# Editing a minibinder against ribosome-binding factor A

Target, ribosome-binding factor A: MDATRQNKIDRLIQKVLGEIFQLKSRSLFDGAMITVTRVNVTKDLSLARVYLSLFATKDQQALIVKIKASSKEIKRELAAKVKNQLRLMPELEYFLDDSLDYIENIDKLLKQ

Starting binder: NAQEFFDKARSIRKELKPAQYLQFIGALIETAIALVLPESAIDDIEEIIDDIIDEIDDEDEREYYEMNKKYPLDFLAEGLKKKKAALAAQ

The predicted pose of the binder on its target:
């Protein structure tokens, strides 16, 4: 799979997962604001790495664990929404965004 | 005060890379709620989000940011309302 097609799949998954997390915020994720900041799908489409920023939560690690525990339901909804655009559904793996420390510093500066 | 918050927010935005815009929007909303800014701040935050969206050239990416405009602003409005109601009950 070439890089242009990978980028289109990355953006499709990012968009639809963002919508799913918005809809599930109150029911599954305690009203937290969950933003999908990046998606990287593998060239063979076997795996999509999903990076999340989590806001309005007391414990980001506990929330990421809850998101991972809901992965089967989230993947099922994703598959249903993109069935006409993506023939194969990758496995989903969730990470906290790598630049979180930088953003946390910005958050503290805004509060000063 | 709200003016100092927005001066800082606009200054920080100018130094951000595109990959950081979504996280910055989230941090902006969370901090505005924590500081219990006046509801008039919602218009100022929307302006900052609009400025970010204007910098995005890719149409599919812009559409995702447009989606990430309404939800954070609704989240902010509800958060401020809840914080002010809680303070009034004390």
């Amino acid at each position: 799979m070439d890089a242009t097609r990978q980028n289109k799949i990355d953006r499709l998954i990012q968009k639809v997962l963002g919508e799913i997390f918005q809809l599930k915020s109150r029911s599954l994720f305690d009203g937290a604001m969950i933003t999908v900041t990046r998606v990287n799908v593998t060239k063979d489409l076997s795996l999509a790495r999903v990076y999340l920023s989590l806001f309005a939560t007391k414990d980001q690690q506990a929330l990421i664990v809850k998101i991972k525990a809901s992965s089967k339901e989230i993947k099922r909804e994703l598959a249903a929404k993109v069935k006409n655009q993506l023939r194969l559904m990758p496995e989903l793996e969730y990470f906290l965004d790598d630049s979180l420390d930088y953003i946390e510093n910005i958050d503290k500066l805004l509060k000063q | 005060n709200a003016q100092e918050f927005f001066d800082k927010a606009r200054s920080i935005r100018k130094e951000l890379k595109p990959a950081q815009y979504l996280q910055f929007i989230g941090a902006l909303i969370e901090t505005a709620i924590a500081l219990v800014l006046p509801e008039s701040a919602i218009d100022d935050i929307e302006e900052i989000i609009d400025d970010i969206i204007d910098e995005i050239d890719d149409e599919d990416e812009r559409e995702y940011y447009e989606m990430n405009k309404k939800y954070p602003l609704d989240f902010l409005a509800e958060g401020l309302k809840k914080k002010k109601a809680a303070l009034a009950a004390q």

All structures and binding changes here are computed predictions, not measurements.

## Step 1: Phe5→Val and Tyr71→Ser

Problem: What happens when two aromatic side chains on the binder shrink?

Solution: The modelled interface deteriorates sharply, so the starting design remains the template. Binder Phe5 originally rests on target Leu110, and binder Tyr71 on target Gln22 and Met33. The edited binder cannot be placed reliably, and neither edit can be singled out.

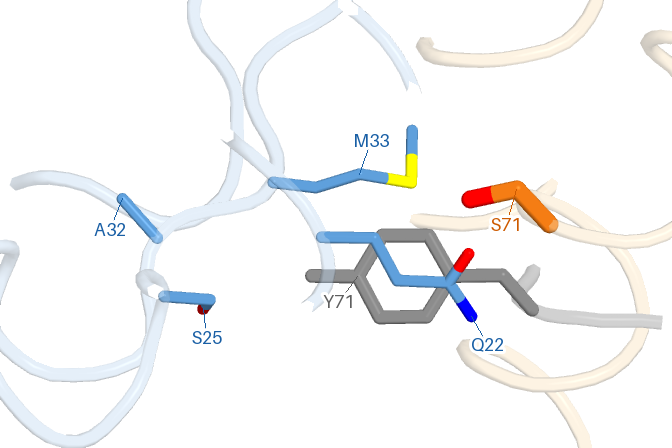
Tyr71→Ser, with the old side chain gray, the new one orange, and target residues, including Gln22 and Met33, blue. Here and below, any dashes link polar atoms that lie close in one sampled model; some don't hold up in repeat predictions, and the text doesn't count them.

## Step 2: Gln23→Asn

Problem: How does a shorter amide fare in the binder's second helix?

Solution: Predicted affinity increases, and Asn23 joins the template. Glutamine touches target Asp97 and hydrogen-bonds to target Ser99, whereas asparagine lies against target Leu100. Binder Lys82 also no longer sits near target Arg26, which may relieve repulsion.

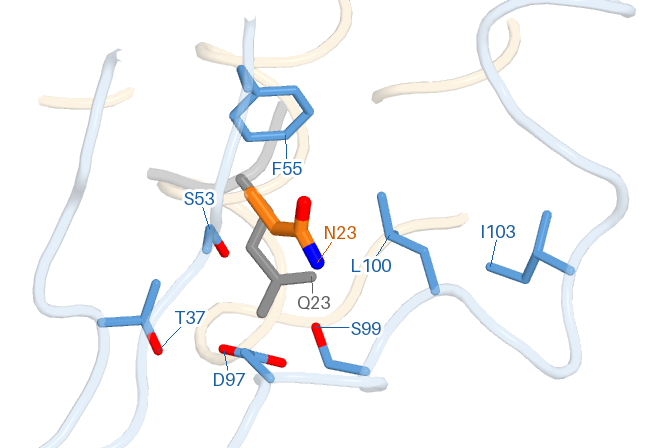
Gln23→Asn beside target Asp97, Ser99 and Leu100.

## Step 3: Ala19→Ser and Tyr64→Asn

Problem: Do small polar residues suit these sites in helices 2 and 4?

Solution: The pair is inferior by the score and is dropped. Ser19 loses alanine's faint contact with target Ser99. Asn64 only grazes target Gln14 and Lys15, where tyrosine packs against both and hydrogen-bonds to the target's Val36 backbone.

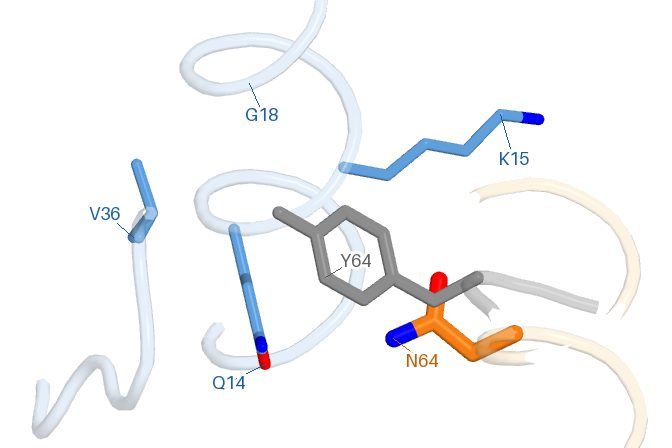
Tyr64→Asn near target Gln14, Lys15 and Val36.

## Step 4: Gly26→Leu

Problem: What follows when a glycine in helix 2 gains a side chain?

Solution: Predicted affinity decreases steeply, so glycine stays. It lies just within reach of target Met33 and Phe55, and with leucine no dependable binding arrangement emerges. There may be little room for bulk here.

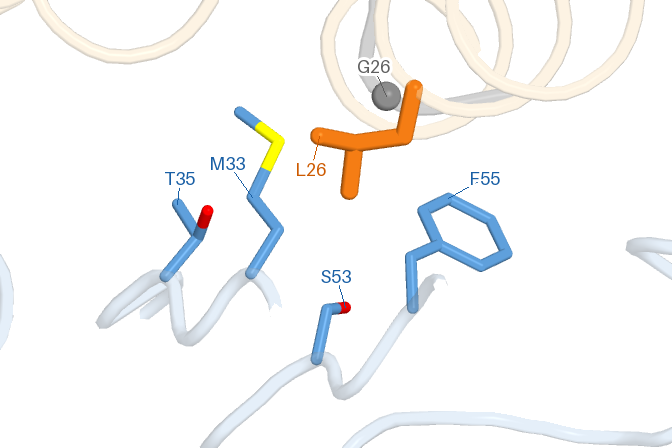
Gly26→Leu with target Met33 and Phe55.

## Step 5: Tyr71→Asn

Problem: Can an amide stand in for this ring in helix 4?

Solution: The edit is predicted to be deleterious and is set aside. Asn71 hydrogen-bonds to target Gln22 but gives up target Met33, while binder Gln20 loses contacts. The new bond apparently cannot repay these losses.

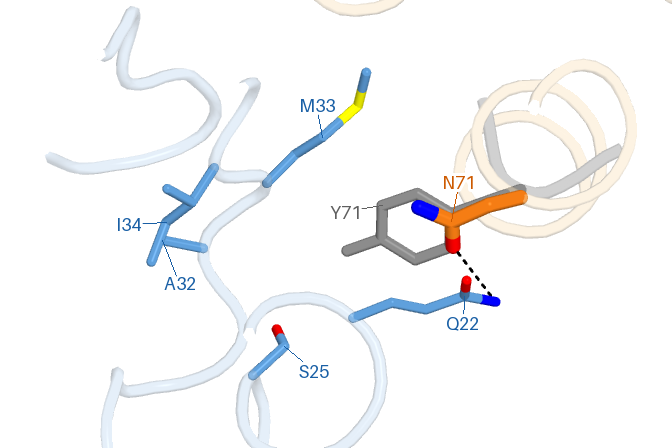
Tyr71→Asn beside target Gln22 and Met33.

## Step 6: Tyr64→Asn

Problem: What does this edit do alone?

Solution: The modelled interface deteriorates greatly, and Tyr64 stays. Contact with target Gln14 and the bond to target Val36 vanish, as does the salt bridge from binder Glu63 to target Lys15. Asparagine is probably too short. The contacts leave the milder result in step 3 unexplained.

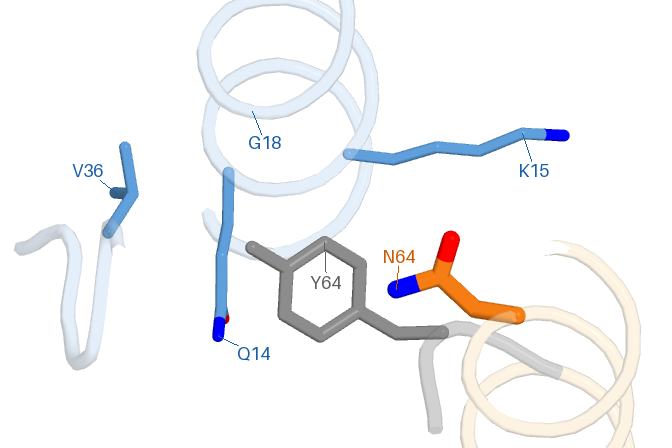
Tyr64→Asn with target Gln14, Lys15, Gly18 and Val36.

## Step 7: Lys8→Phe and Leu35→Phe

Problem: How do two new rings fare against the target's last helix?

Solution: They are far inferior by the score, and neither is kept. Phe8 trades lysine's hydrogen bond to the target's Gln112 backbone for packing on target Ile106 and Leu109. Phe35 reaches target Leu110 as well as Lys111. However, binder Ile12, Phe24 and Leu28 lose contacts with that helix, suggesting that the rings displace existing packing.

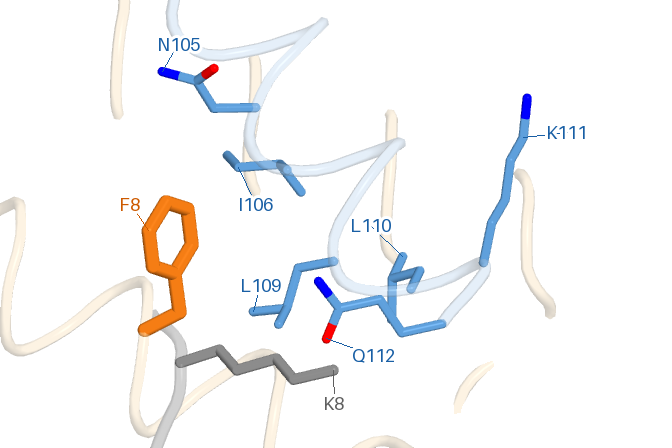
Lys8→Phe near target Ile106, Leu109 and Gln112.

## Step 8: Leu22→Tyr and Met67→Phe

Problem: What if two aliphatic residues in helices 2 and 4 become aromatic?

Solution: The modelled interface improves, and both enter the template. Tyr22 covers target Thr35 and Thr37, as leucine does, while Phe67 keeps target Glu19 and adds target Lys15. Binder Ala19 and Asn23 also gain hydrogen bonds. Broad rings may fit these surfaces better, but their separate contributions are unknown.

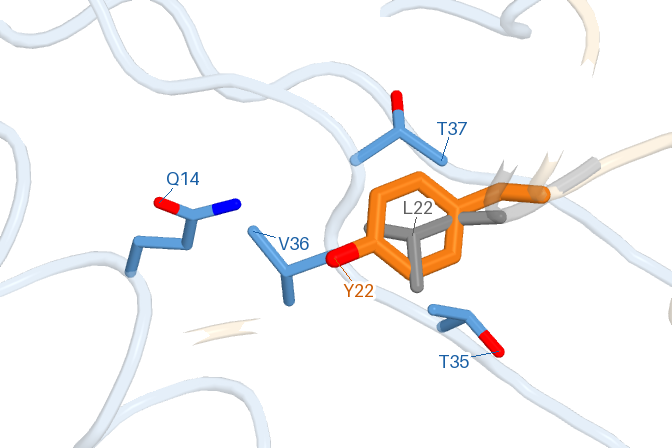
Leu22→Tyr beside target Thr35 and Thr37.

## Step 9: Phe67→Lys

Problem: Does a positive charge suit the spot facing target Lys15 and Glu19?

Solution: Predicted affinity decreases sharply, so Phe67 remains. The lysine finds no stable partner, and binder Tyr64 loses its bond to target Val36. Packing along the carbon portions of the target's charged side chains seems more useful than offering a charge.

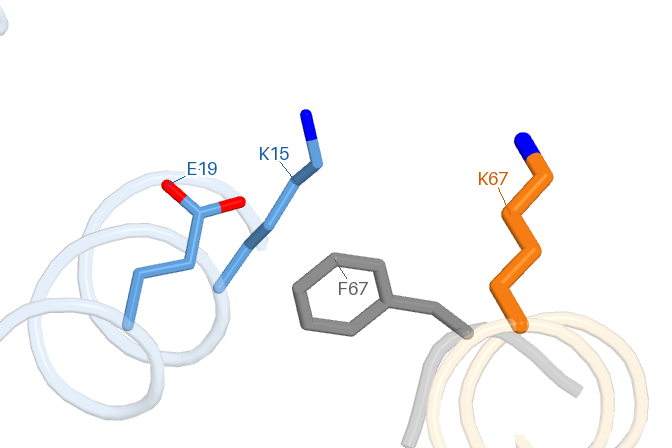
Phe67→Lys with target Lys15 and Glu19.

## Step 10: Gln20→Asn and Thr31→Ala

Problem: What comes of trimming two side chains in helix 2?

Solution: The pair is predicted to be deleterious and is discarded. Ala31 retains contact with target Leu110 and Lys111. Asn20 bonds to target Ser99 but lacks glutamine's bonds to that residue's backbone and to target Tyr102. Binder Glu30 also nears the like-charged target Asp107. Either edit could be responsible.

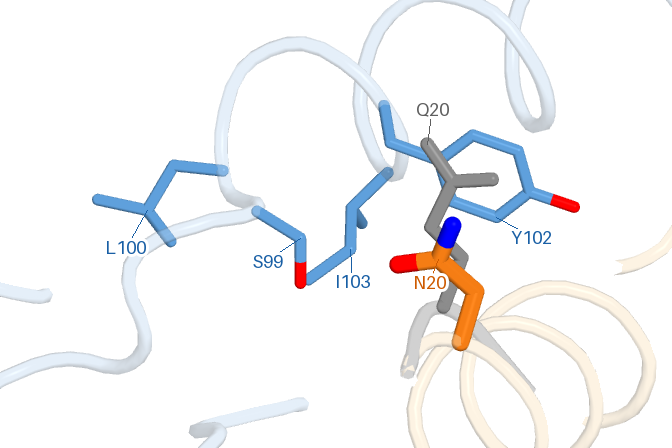
Gln20→Asn near target Ser99, Leu100 and Tyr102.

## Step 11: Gln20→Ile

Problem: How does a branched hydrophobic residue do here?

Solution: It is far inferior by the score, and Gln20 stays. Isoleucine touches only target Tyr102, forfeiting glutamine's hydrogen bonds and its packing against target Ser99 and Leu100. Binder Ala19 loses its hydrogen bond too, so isoleucine's shape may unsettle the local fit.

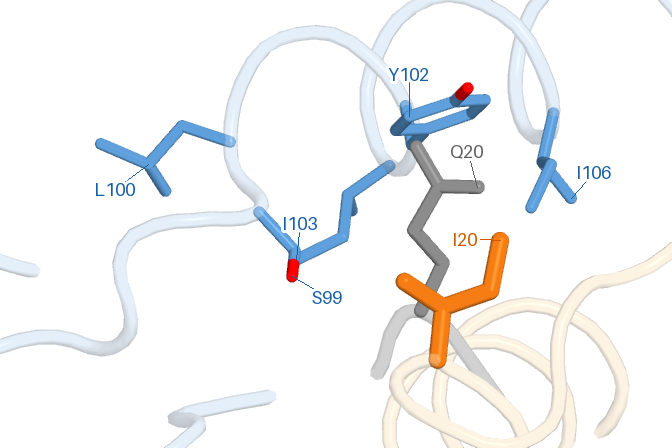
Gln20→Ile beside target Ser99, Leu100 and Tyr102.

## Step 12: Asn23→Tyr and Ala27→Lys

Problem: What do larger side chains do around target Phe55?

Solution: The modelled interface deteriorates markedly, leaving the template unchanged. Tyr23 reaches target Ile103 and Ile106 and hydrogen-bonds to target Asp107, with which binder Lys27 forms a salt bridge. Yet asparagine's bonds to target Ser53, Asp97 and Ser99, present in the template, disappear. That network may outweigh the additions, although neither edit is tested alone.

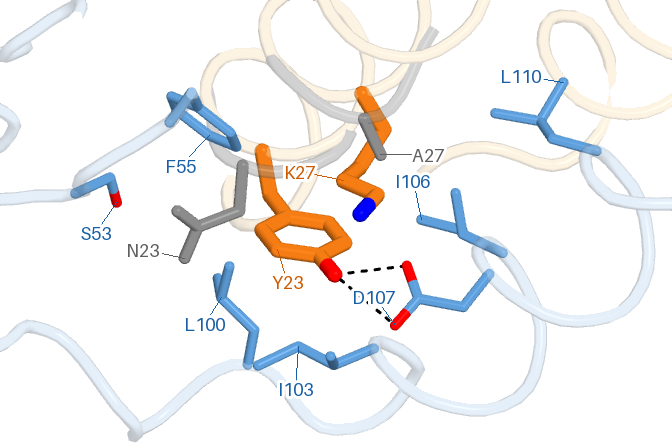
Asn23→Tyr and Ala27→Lys among target Ser53, Phe55, Ile103 and Asp107.

## Step 13: Pro72→His

Problem: What happens when histidine replaces a proline within helix 4?

Solution: Predicted affinity increases greatly, and His72 is carried forward. It preserves contact with target Met33 and adds a hydrogen bond to target Thr35. Binder Tyr64 and Phe67 also pack more extensively. Proline lacks the backbone NH used in helical hydrogen bonding, so its removal may help the helix settle.

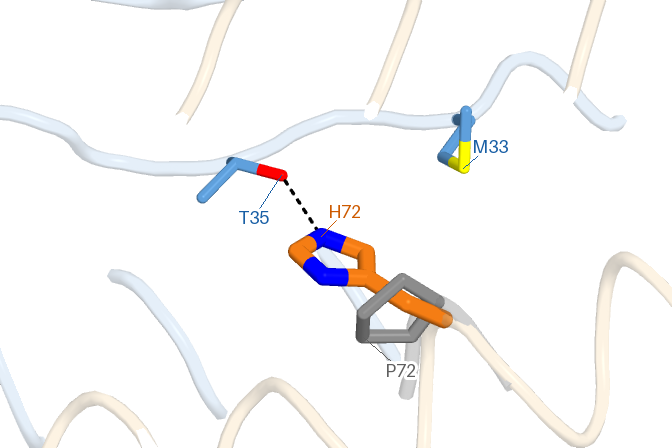
Pro72→His with target Met33 and Thr35.

## Step 14: Gly26→Tyr and Tyr71→Leu

Problem: What if the binder gains one tyrosine and gives up another?

Solution: The result is inferior by the score and is not kept. Tyr26 meets target Phe55, but binder Asn23 and Ala27 lose it, perhaps through crowding. Leu71 holds only target Gln22, whereas the template's tyrosine also touches target Met33 and bonds to the backbone of target Ala32 and Ile34.

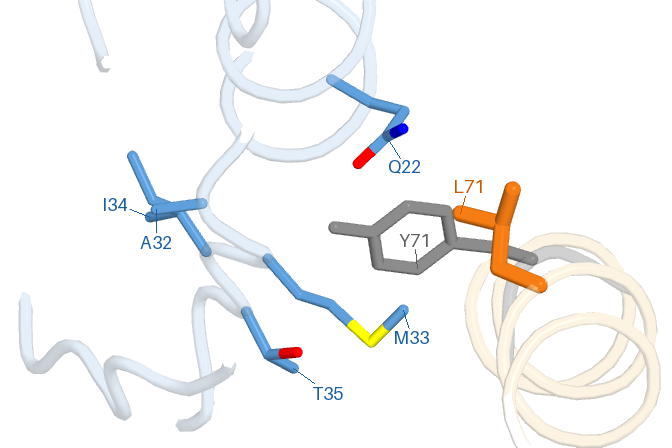
Tyr71→Leu near target Gln22, Ala32, Met33 and Ile34.

## Step 15: Ile12→Val and Glu15→Lys

Problem: How does helix 1 respond to a smaller side chain and a charge reversal?

Solution: The pair is predicted to be neutral, and the template stands. Val12 loses isoleucine's contacts with target Ile106 and Leu109, while binder position 15 has no lasting partner either way. That packing may be dispensable, unless the edits offset each other.

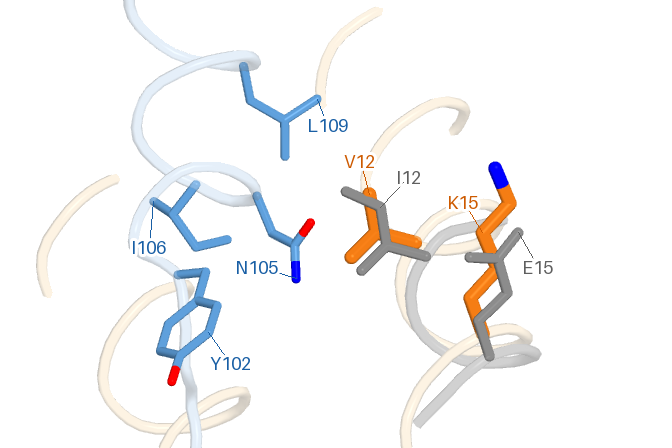
Ile12→Val and Glu15→Lys with target Tyr102, Ile106 and Leu109.

## Step 16: Phe67→Tyr

Problem: Does adding a hydroxyl to this ring matter?

Solution: Predicted affinity is about the same, and Phe67 is retained. Tyrosine keeps target Glu19 and Gln22 while releasing target Lys15 and Gly18, suggesting that the ring matters more than its exact footprint.

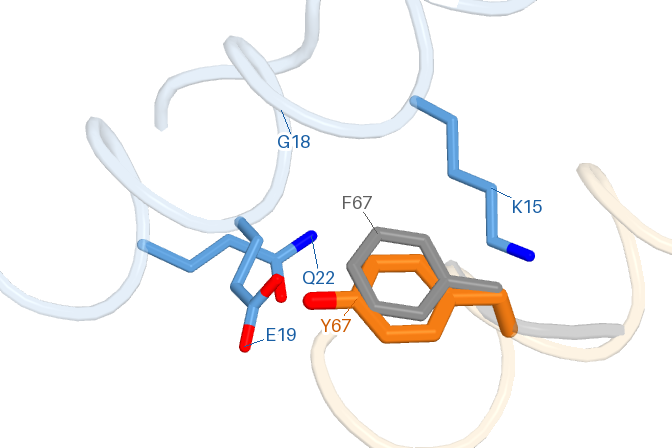
Phe67→Tyr beside target Lys15, Gly18, Glu19 and Gln22.

## Step 17: Leu28→Phe and Tyr71→Arg

Problem: How do a ring in helix 2 and a charge in helix 4 fare together?

Solution: The modelled interface deteriorates, so both are dropped. Phe28 merely brushes target Leu110, against which leucine packs. Arg71 keeps target Gln22 and the bond to target Ile34, but loses target Met33 and Ala32. Either poorer fit could contribute.

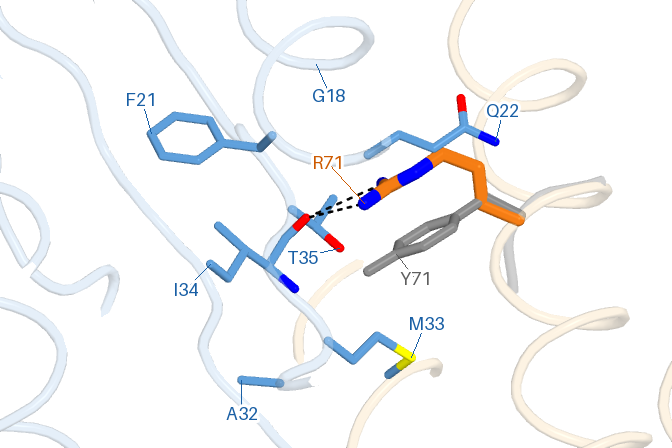
Tyr71→Arg among target Gln22, Ala32, Met33 and Ile34.

## Step 18: Gln20→Val

Problem: What does valine do at this helix 2 site?

Solution: The edit is roughly equivalent by the score and is not adopted. Valine nestles against target Ser99, Leu100 and Tyr102. In this template glutamine only packs, on target Ser99 and Tyr102, so it has no hydrogen bonds to lose. That context, or valine's smaller size, may explain the contrast with isoleucine.

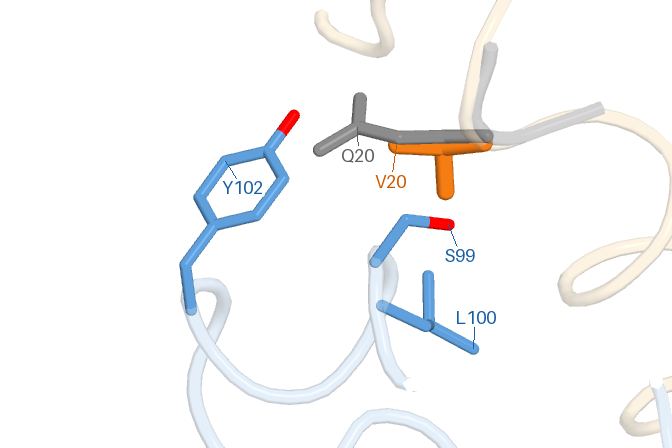
Gln20→Val with target Ser99, Leu100 and Tyr102.

## Step 19: Tyr64→Glu

Problem: Does a negative charge suit the site beside target Lys15?

Solution: Predicted affinity decreases, and tyrosine stays. Glu64 hydrogen-bonds to target Gln14 but forms no salt bridge, and it loses target Lys15 and Val36. Tyrosine's combination of ring and hydroxyl appears hard to replace.

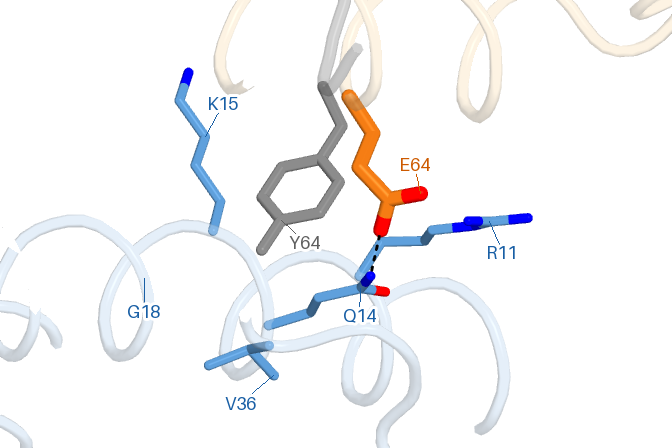
Tyr64→Glu near target Gln14, Lys15 and Val36.

## The design with Leu22→Tyr, Gln23→Asn, Met67→Phe and Pro72→His

The best design is the template from step 13. It is far superior to the start by the score, and its interface is predicted with confidence.

Final binder: NAQEFFDKARSIRKELKPAQYYNFIGALIETAIALVLPESAIDDIEEIIDDIIDEIDDEDEREYYEFNKKYHLDFLAEGLKKKKAALAAQ

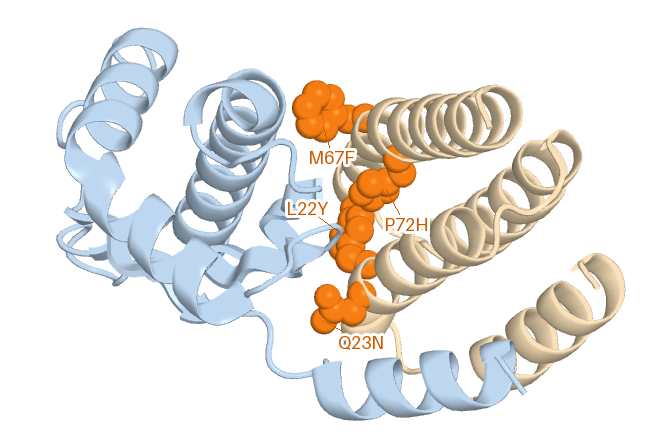
The final complex, with the target pale blue, the binder pale orange and the side chains that differ from the start as orange spheres.

## What this target wants from a binder

On binder helix 4, the predictions favor a row of rings. Tyrosines at 64 and 71 combine packing with hydrogen bonds to the target's backbone, phenylalanine or tyrosine at 67 covers target Glu19 and Gln22, and histidine at 72 reaches target Met33 and Thr35.

On binder helix 2, they favor a compact amide at 23 for target Ser53, Asp97 and Ser99, glycine at 26, and glutamine or valine at 20. Binder Tyr22 is supported only together with Phe67. Binder Phe5 and Leu28 give target Leu110 hydrophobic cover, though neither is tested alone.

The predictions argue against replacing the rings at binder positions 64, 67 and 71 with small polar or charged residues, against bulk at 26, and against proline at 72. They also disfavor adding large side chains whose new contacts come at the expense of established packing and hydrogen bonds.